Side-chain edits in a minibinder against ATP synthase subunit delta

The target is ATP synthase subunit delta from Clostridium acetobutylicum, with this sequence: MYEFLDRRYALALYEVGEKNQKLEEYINDFGEIVHLLKNDENINQVVNHPQISTSEKKKIFMEIFKGKIDEKLLNFLLLLLEKKRIHDAEGILTQLNKISLEKHNKVVAEVRTVIPLTDNEKTTLASKLSAKYNKIIIFKEIIDKTIIGGVYVRVGDDVIDGTIKFKLESMKKVMLKEE

The starting design is a 73-residue minibinder: SKEARRRQIVREHIKGQLPYLKRKNELETRIKDLKARGEDPDLVKELERQLKAANEAYAAMKARYEALMAAVN

A model of the two together, with the target as the first chain:
Amino acid sequence: MYEFLDRRYALALYEVGEKNQKLEEYINDFGEIVHLLKNDENINQVVNHPQISTSEKKKIFMEIFKGKIDEKLLNFLLLLLEKKRIHDAEGILTQLNKISLEKHNKVVAEVRTVIPLTDNEKTTLASKLSAKYNKIIIFKEIIDKTIIGGVYVRVGDDVIDGTIKFKLESMKKVMLKEE
Amino acid sequence: SKEARRRQIVREHIKGQLPYLKRKNELETRIKDLKARGEDPDLVKELERQLKAANEAYAAMKARYEALMAAVN
Repeated sequence: MYEFLDRRYALALYEVGEKNQKLEEYINDFGEIVHLLKNDENINQVVNHPQISTSEKKKIFMEIFKGKIDEKLLNFLLLLLEKKRIHDAEGILTQLNKISLEKHNKVVAEVRTVIPLTDNEKTTLASKLSAKYNKIIIFKEIIDKTIIGGVYVRVGDDVIDGTIKFKLESMKKVMLKEE
Repeated sequence: SKEARRRQIVREHIKGQLPYLKRKNELETRIKDLKARGEDPDLVKELERQLKAANEAYAAMKARYEALMAAVN
């Protein structure tokens, strides 16, 4: 239920961001605001204060953000306050990122290695994954020494496990089955 | 870069405003509530003094932000 409503708000912000050629700015700035809403005691107390009206909350948000973020993004925050949806801002951001990837034919590839990939290795891997998925590849690189060596790749639900850890575990199974 | 520095100054100012605005709002709410009850006039005077100081501190913080932004230009 909330996921569908969050997606509707996210799509509205996406459309405004694309129309104004500021989508990346909106995603970055909205992400920082979501972080603030989650982690700052002072803004949480204002947003949740039982004696602060919606009109007063909007005035406080204008004082904080006016002239510091794009006006359309500020108006979006004020709309969330008006509709009592400000507490859903994290879910809305999640949907905004998903919509942006979908609309730009992009997918995230989580890549685990023991040492960082070289630029040439990234280019080669991106080309292979792009051909396989027919999408533009965004790398999420993680250094993971527990894999011993090789490369682990996850794209959505698809896992390509080329790690030495996996190979050793596979060899162990074969050896234990030999009679 | 100059743009990255401007954005950092803006982010720090947004975060820095929050305790001042919270403090001001808490004082204003307490003063309004006490005045509506007609109670504790000496406390109201003290809270009004604290609100004046909070407003002055907030104005000083905003002036510092404006000076930092002007220096980046």

The site is mostly helical. The target's Leu36, Ile43, Ile60, Ile64 and Phe65 provide hydrophobic surface, alongside the polar Glu32, Asn42, Gln45 and Glu63 and the loop residues His49, Gln51, Ile52 and Lys68. The binder makes most of its contacts through helix 1, while helix 2 reaches the target's Glu63.

All structures and binding outcomes here are computed predictions, not measurements. Each trial edits the incumbent, the best design so far, and is compared with it.

Trial 1 combines R11I and K22H, and the model expects diminished binding. On helix 1, Arg11 forms a salt bridge with the target's Glu32, while Lys22 lies against the target's Asn42 and hydrogen-bonds to its Gln45. The variant cannot be placed reliably. Isoleucine cannot supply a salt bridge, but either edit could be responsible.

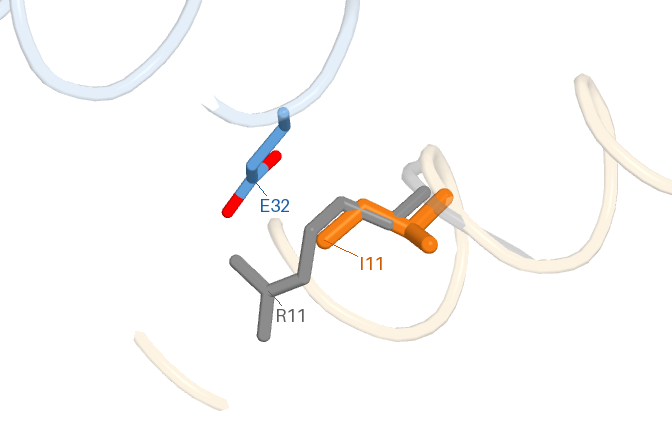
R11I overlaid on the earlier pose near target Glu32, with the old side chain gray, the new one orange and the target blue. These views use one predicted model apiece and draw its polar contacts as dashes; the text counts only contacts that most of the models share.

In trial 2, introduce K22N and you get no real shift in predicted binding. Asn22 hydrogen-bonds to the target's Asn42 as well as Gln45, and the binder's Gln17 moves its hydrogen bond from the backbone of target Glu63 to that of Ile64. The short amide seems an adequate substitute for lysine, but the start remains the incumbent.

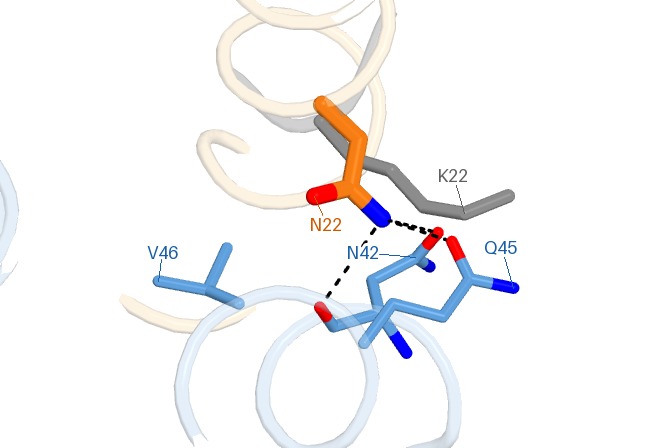
K22N beside target Asn42, Gln45 and Val46.

The variant in trial 3, K15P with P19A, behaves in the prediction as a severely compromised binder. Lys15 and Pro19 rest on the target's Leu36 and Asn42 respectively, and after the edits no dependable pose emerges. Proline lacks a backbone amide hydrogen, so a new one may distort helix 1.

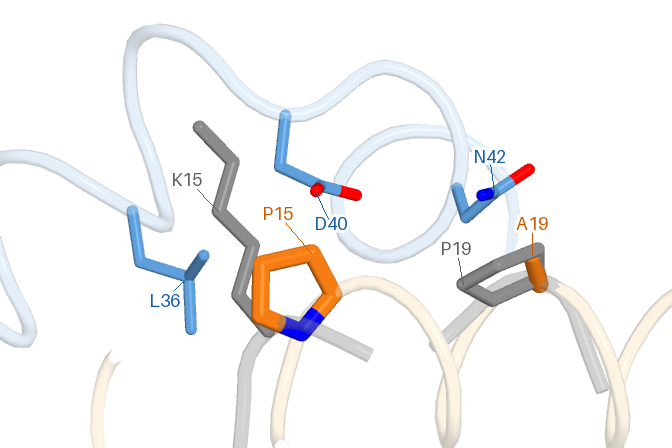
K15P and P19A with target Leu36, Asp40 and Asn42.

Trial 4 takes P19A alone, and its predicted affinity seems the same as the incumbent's. Alanine only grazes the target's Asn42, where proline packs, and the binder's Leu21 loses contact with target Glu63. The edit is not kept, but its neutrality points to K15P as the likely problem in trial 3.

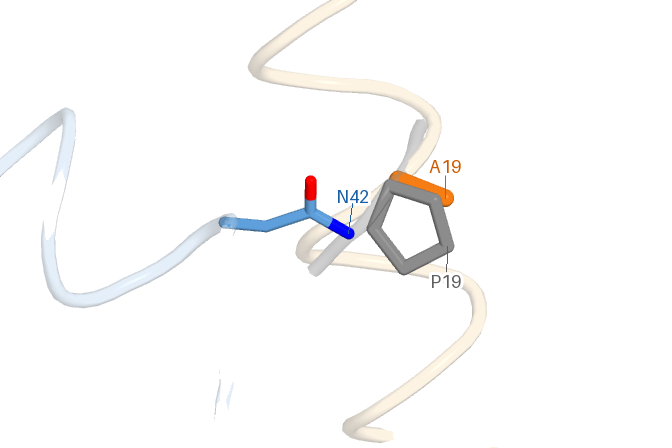
P19A beside target Asn42.

The bottom line on L21F, in trial 5, is improved predicted binding. Leu21, on helix 1, contacts the target's Glu63 and Ile64. Phenylalanine keeps both and also reaches Ile60, so the larger ring probably covers more of the hydrophobic patch. L21F is carried forward.

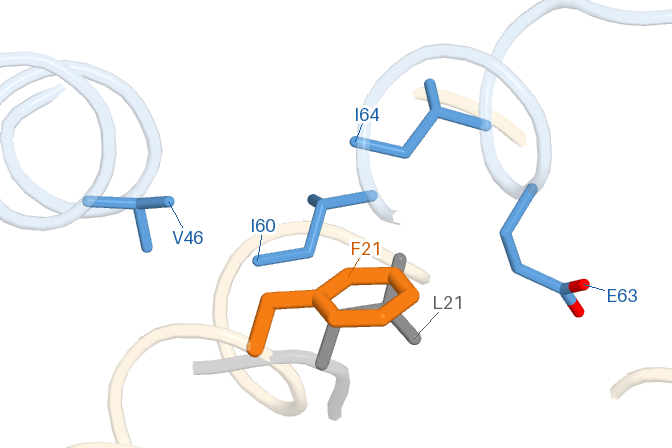
L21F among target Val46, Ile60, Glu63 and Ile64.

When trial 6 introduces H13K into the new incumbent, modelled binding is greatly weakened. His13 only brushes the target's Lys68, and the variant has no trustworthy pose. Repulsion between the lysines is possible, but so light a contact does not explain so large a loss.

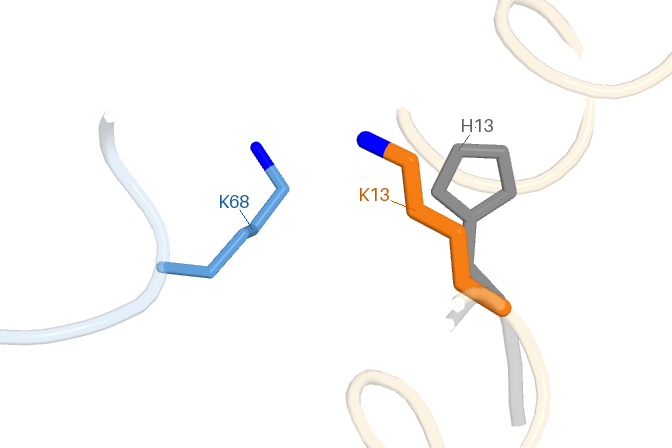
H13K beside target Lys68.

Given I14W in trial 7, the model expects sharply diminished binding. Ile14, on helix 1, nestles against the target's Ile64, Phe65 and Lys68. With tryptophan the binder finds no convincing placement, which suggests that the indole is too bulky for this space.

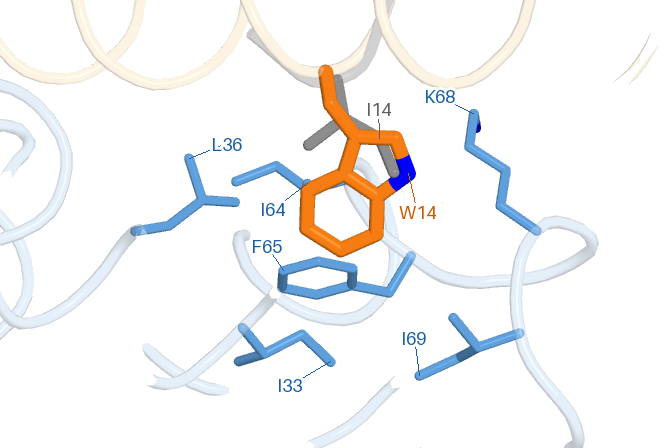
I14W overlaid on the earlier pose, with target Leu36, Ile64, Phe65 and Lys68.

Introduce K22N again in trial 8, now beside Phe21, and you get a predicted improvement. In this incumbent Lys22 merely leans on the target's Asn42 and Gln45. Asparagine hydrogen-bonds to both the side chain and the backbone of Asn42 while staying against Gln45. The binder's Gln17 also gains contact with target Ile64, and its Leu18 leaves target Asp40. Unlike in trial 2, the lysine has no hydrogen bond to give up, which may explain the difference. K22N joins the incumbent.

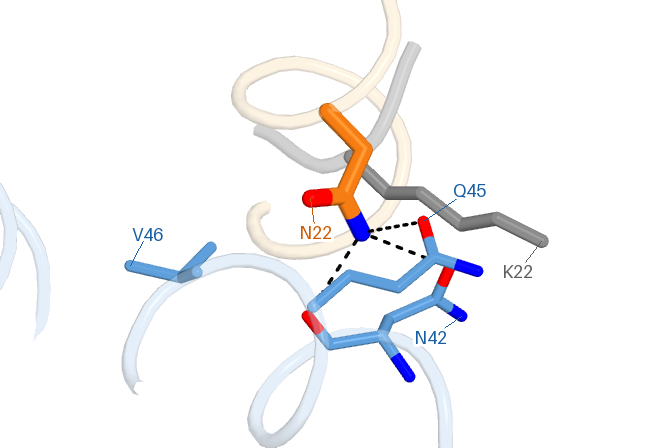
K22N with target Asn42, Gln45 and Val46.

The Y58M variant of trial 9 is modelled as a much poorer binder. Tyr58, on helix 2, lies against the target's Glu63 and hydrogen-bonds to it. The variant's pose is uncertain, but methionine has neither the hydroxyl nor the ring, and either loss could matter.

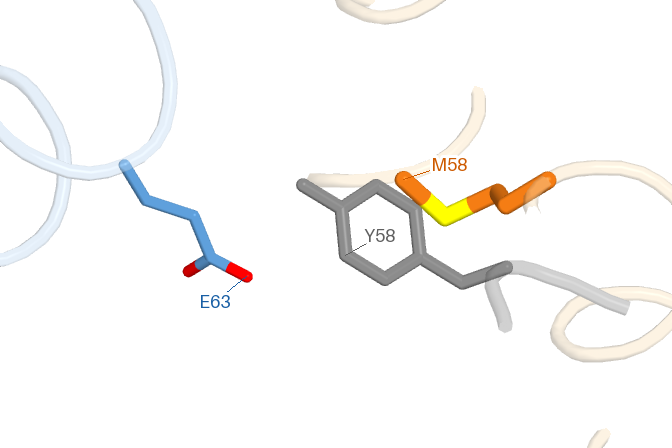
Y58M beside target Glu63.

Trial 10 pairs L18V with N25V, and computed affinity appears about the same. The shorter Val18 keeps the target's Asn42 and Ile43 but loses Leu36 and Ile64. Val25 retains asparagine's contact with target Ile52 and adds His49. Elsewhere, the binder's Thr29 meets target His49 and Gln51, and its Asn22 gains target Val46 but loses the bond to the Asn42 backbone. Gains at the loop may offset losses at the hydrophobic patch. Neither edit is kept.

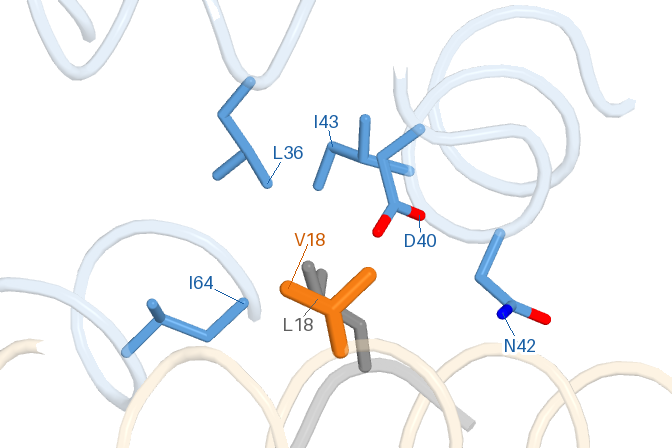
L18V among target Leu36, Asn42, Ile43 and Ile64.

For I14M, in trial 11, the bottom line is far poorer predicted binding. Isoleucine's fit against the target's Ile64, Phe65 and Lys68 gives way to an unresolved pose. Methionine is hydrophobic and similar in volume, but longer and more flexible, so shape seems to matter here.

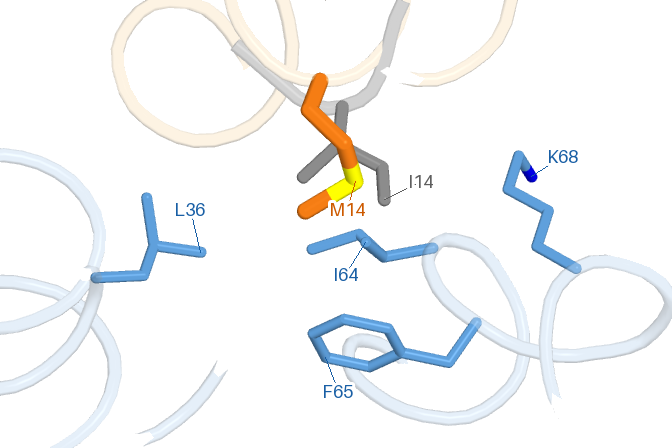
I14M overlaid on the earlier pose, with target Leu36, Ile64, Phe65 and Lys68.

When R7H and N25P enter together in trial 12, predicted binding is severely weakened. Arg7 forms salt bridges with the target's Asp29 and Glu32, and Asn25 touches its Ile52. The variant cannot be positioned with confidence. A mostly neutral histidine would weaken the charge pairing, and proline could disrupt helix 1, but the trial does not separate these effects.

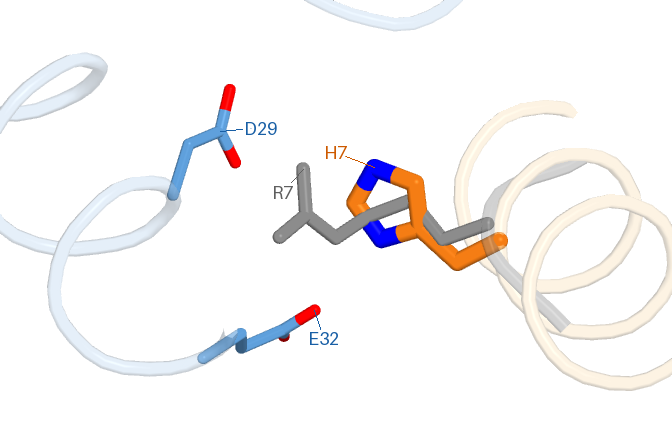
R7H overlaid on the earlier pose, with target Asp29 and Glu32.

Given I14F in trial 13, the model expects greatly diminished binding. The binder adopts a different pose, in which Phe14 keeps the target's Ile64 and Phe65, leaves Lys68, and meets Ile43, Ile60 and Phe61. The ring apparently cannot be accommodated in the original arrangement. New contacts for one residue need not benefit the whole interface.

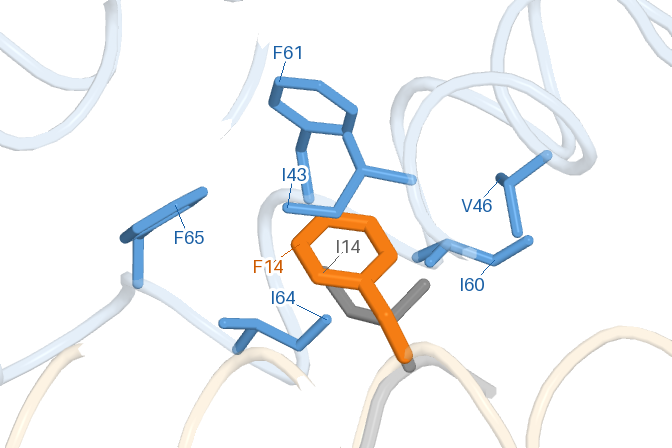
I14F with the old binder overlaid on the new pose, among target Ile43, Ile60, Phe61, Ile64 and Phe65.

Introduce F21R in trial 14 and you get a steep decline in predicted binding. Phe21 covers the target's Ile60, Glu63 and Ile64, whereas the arginine variant has no reliable pose. Although arginine could in principle pair with Glu63, putting a charge against the isoleucines probably costs too much.

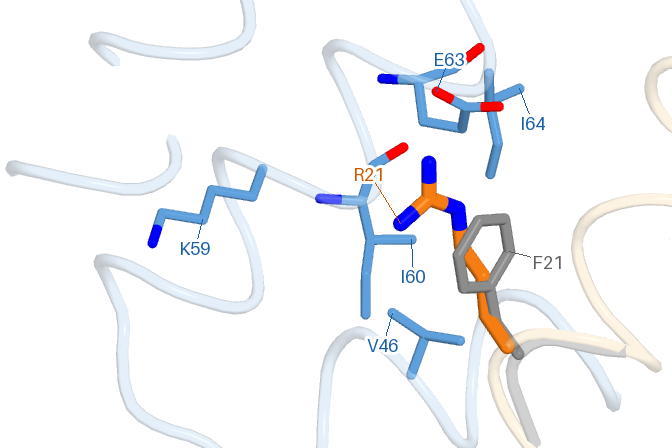
F21R overlaid on the earlier pose, with target Lys59, Ile60, Glu63 and Ile64.

In trial 15, V10K behaves in the model much like the incumbent. Valine and lysine both lie against the target's Lys68. Perhaps the new side chain uses its hydrocarbon stem for contact while directing its charge toward solvent. Val10 stays.

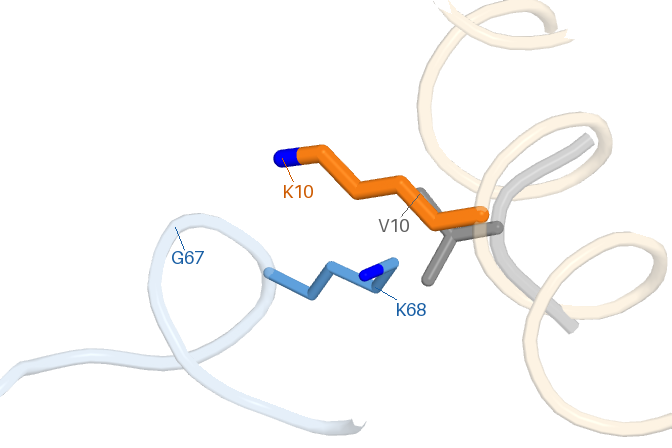
V10K beside target Gly67 and Lys68.

With I14V, in trial 16, predicted affinity is seemingly unchanged. Valine holds on to the target's Ile64 and Lys68 but falls short of Phe65. It shares isoleucine's compact, beta-branched shape, which tryptophan, methionine and phenylalanine lack, and that may be why it is tolerated. The incumbent keeps Ile14.

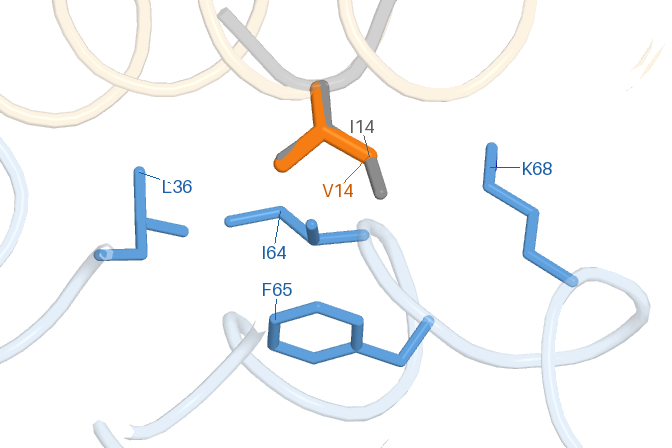
I14V among target Leu36, Ile64, Phe65 and Lys68.

Trial 17 combines P19A and E26N, and the upshot is improved predicted binding. Ala19 only skims the target's Asn42, where proline packs. Glu26 has no steady target contact, while Asn26 lightly touches target Gln45 and His49. Farther along helix 1, Thr29 settles against the target's His49 and Gln51, and Asp33 hydrogen-bonds to that same Gln51, although the binder's Asn22 loses its bond to the target's Asn42 backbone. Closer engagement of the loop may explain the gain. P19A alone is neutral in trial 4, but on a different background, so E26N cannot take sole credit. Both edits are carried forward.

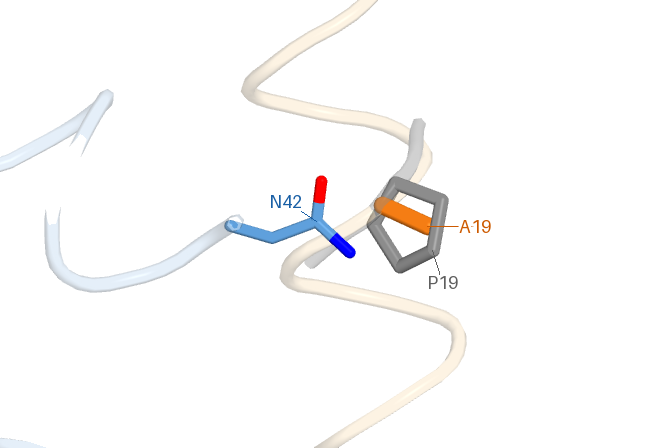
P19A next to target Asn42.

When trial 18 introduces F21L, computed binding is greatly weakened. Leucine retains the target's Ile64 but loses Ile60 and Glu63. The binder's Lys15 also leaves target Leu36, and its Thr29 leaves target His49 and Gln51, while its Gln17 regains a hydrogen bond to the target's Glu63 backbone. These scattered changes suggest that the ring helps seat the whole helix. Phe21 stays.

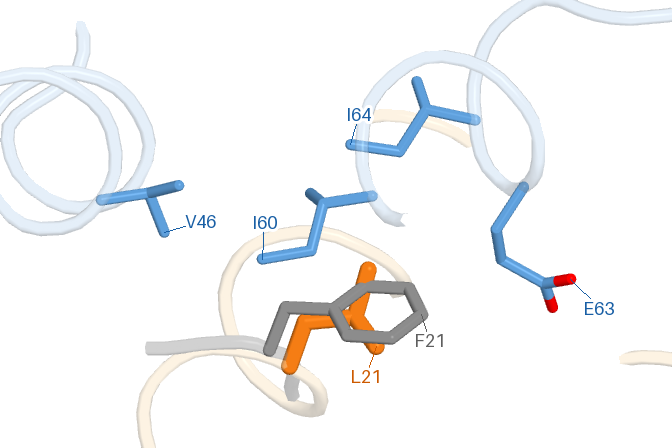
F21L among target Val46, Ile60, Glu63 and Ile64.

The best design overall comes from trial 17, carries P19A, L21F, K22N and E26N, and is predicted to bind far better than the start: SKEARRRQIVREHIKGQLAYFNRKNNLETRIKDLKARGEDPDLVKELERQLKAANEAYAAMKARYEALMAAVN

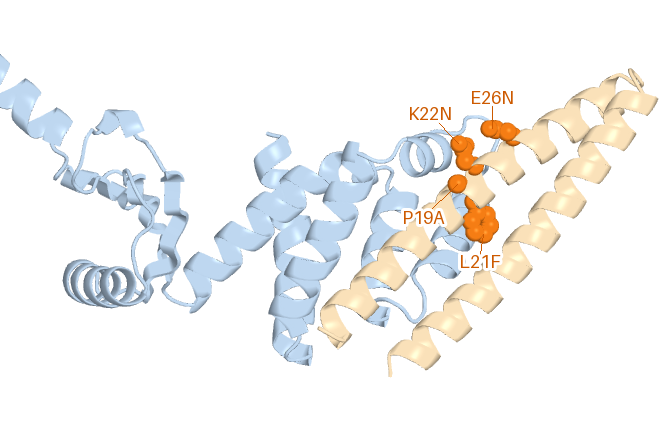
The final complex, with the target pale blue, the binder pale orange and the side chains that differ from the start as orange spheres.

Against this target, the predictions favor a helix that lays binder positions 14, 18 and 21 around the target's Ile64. Position 14 suits a compact, beta-branched side chain, isoleucine or valine. Leucine at 18 reaches the target's Leu36 and Ile43, and phenylalanine at 21, which extends to target Ile60, is preferred over leucine or arginine.

Around this core, the favored design has a short amide at 22 for the target's Asn42 and Gln45, and brings its Thr29 and Asp33 to the loop around target Gln51. The binder's Arg11 pairs with target Glu32, and its Tyr58 and Lys62 hold target Glu63. Binder positions 10 and 19 allow some variation. The predictions disfavor aromatic or long side chains at 14, lysine at 13, arginine at 21 and methionine at 58. Less certainly, because those edits come in pairs, they also argue against adding prolines to helix 1 or removing the arginines that face the target's acidic residues.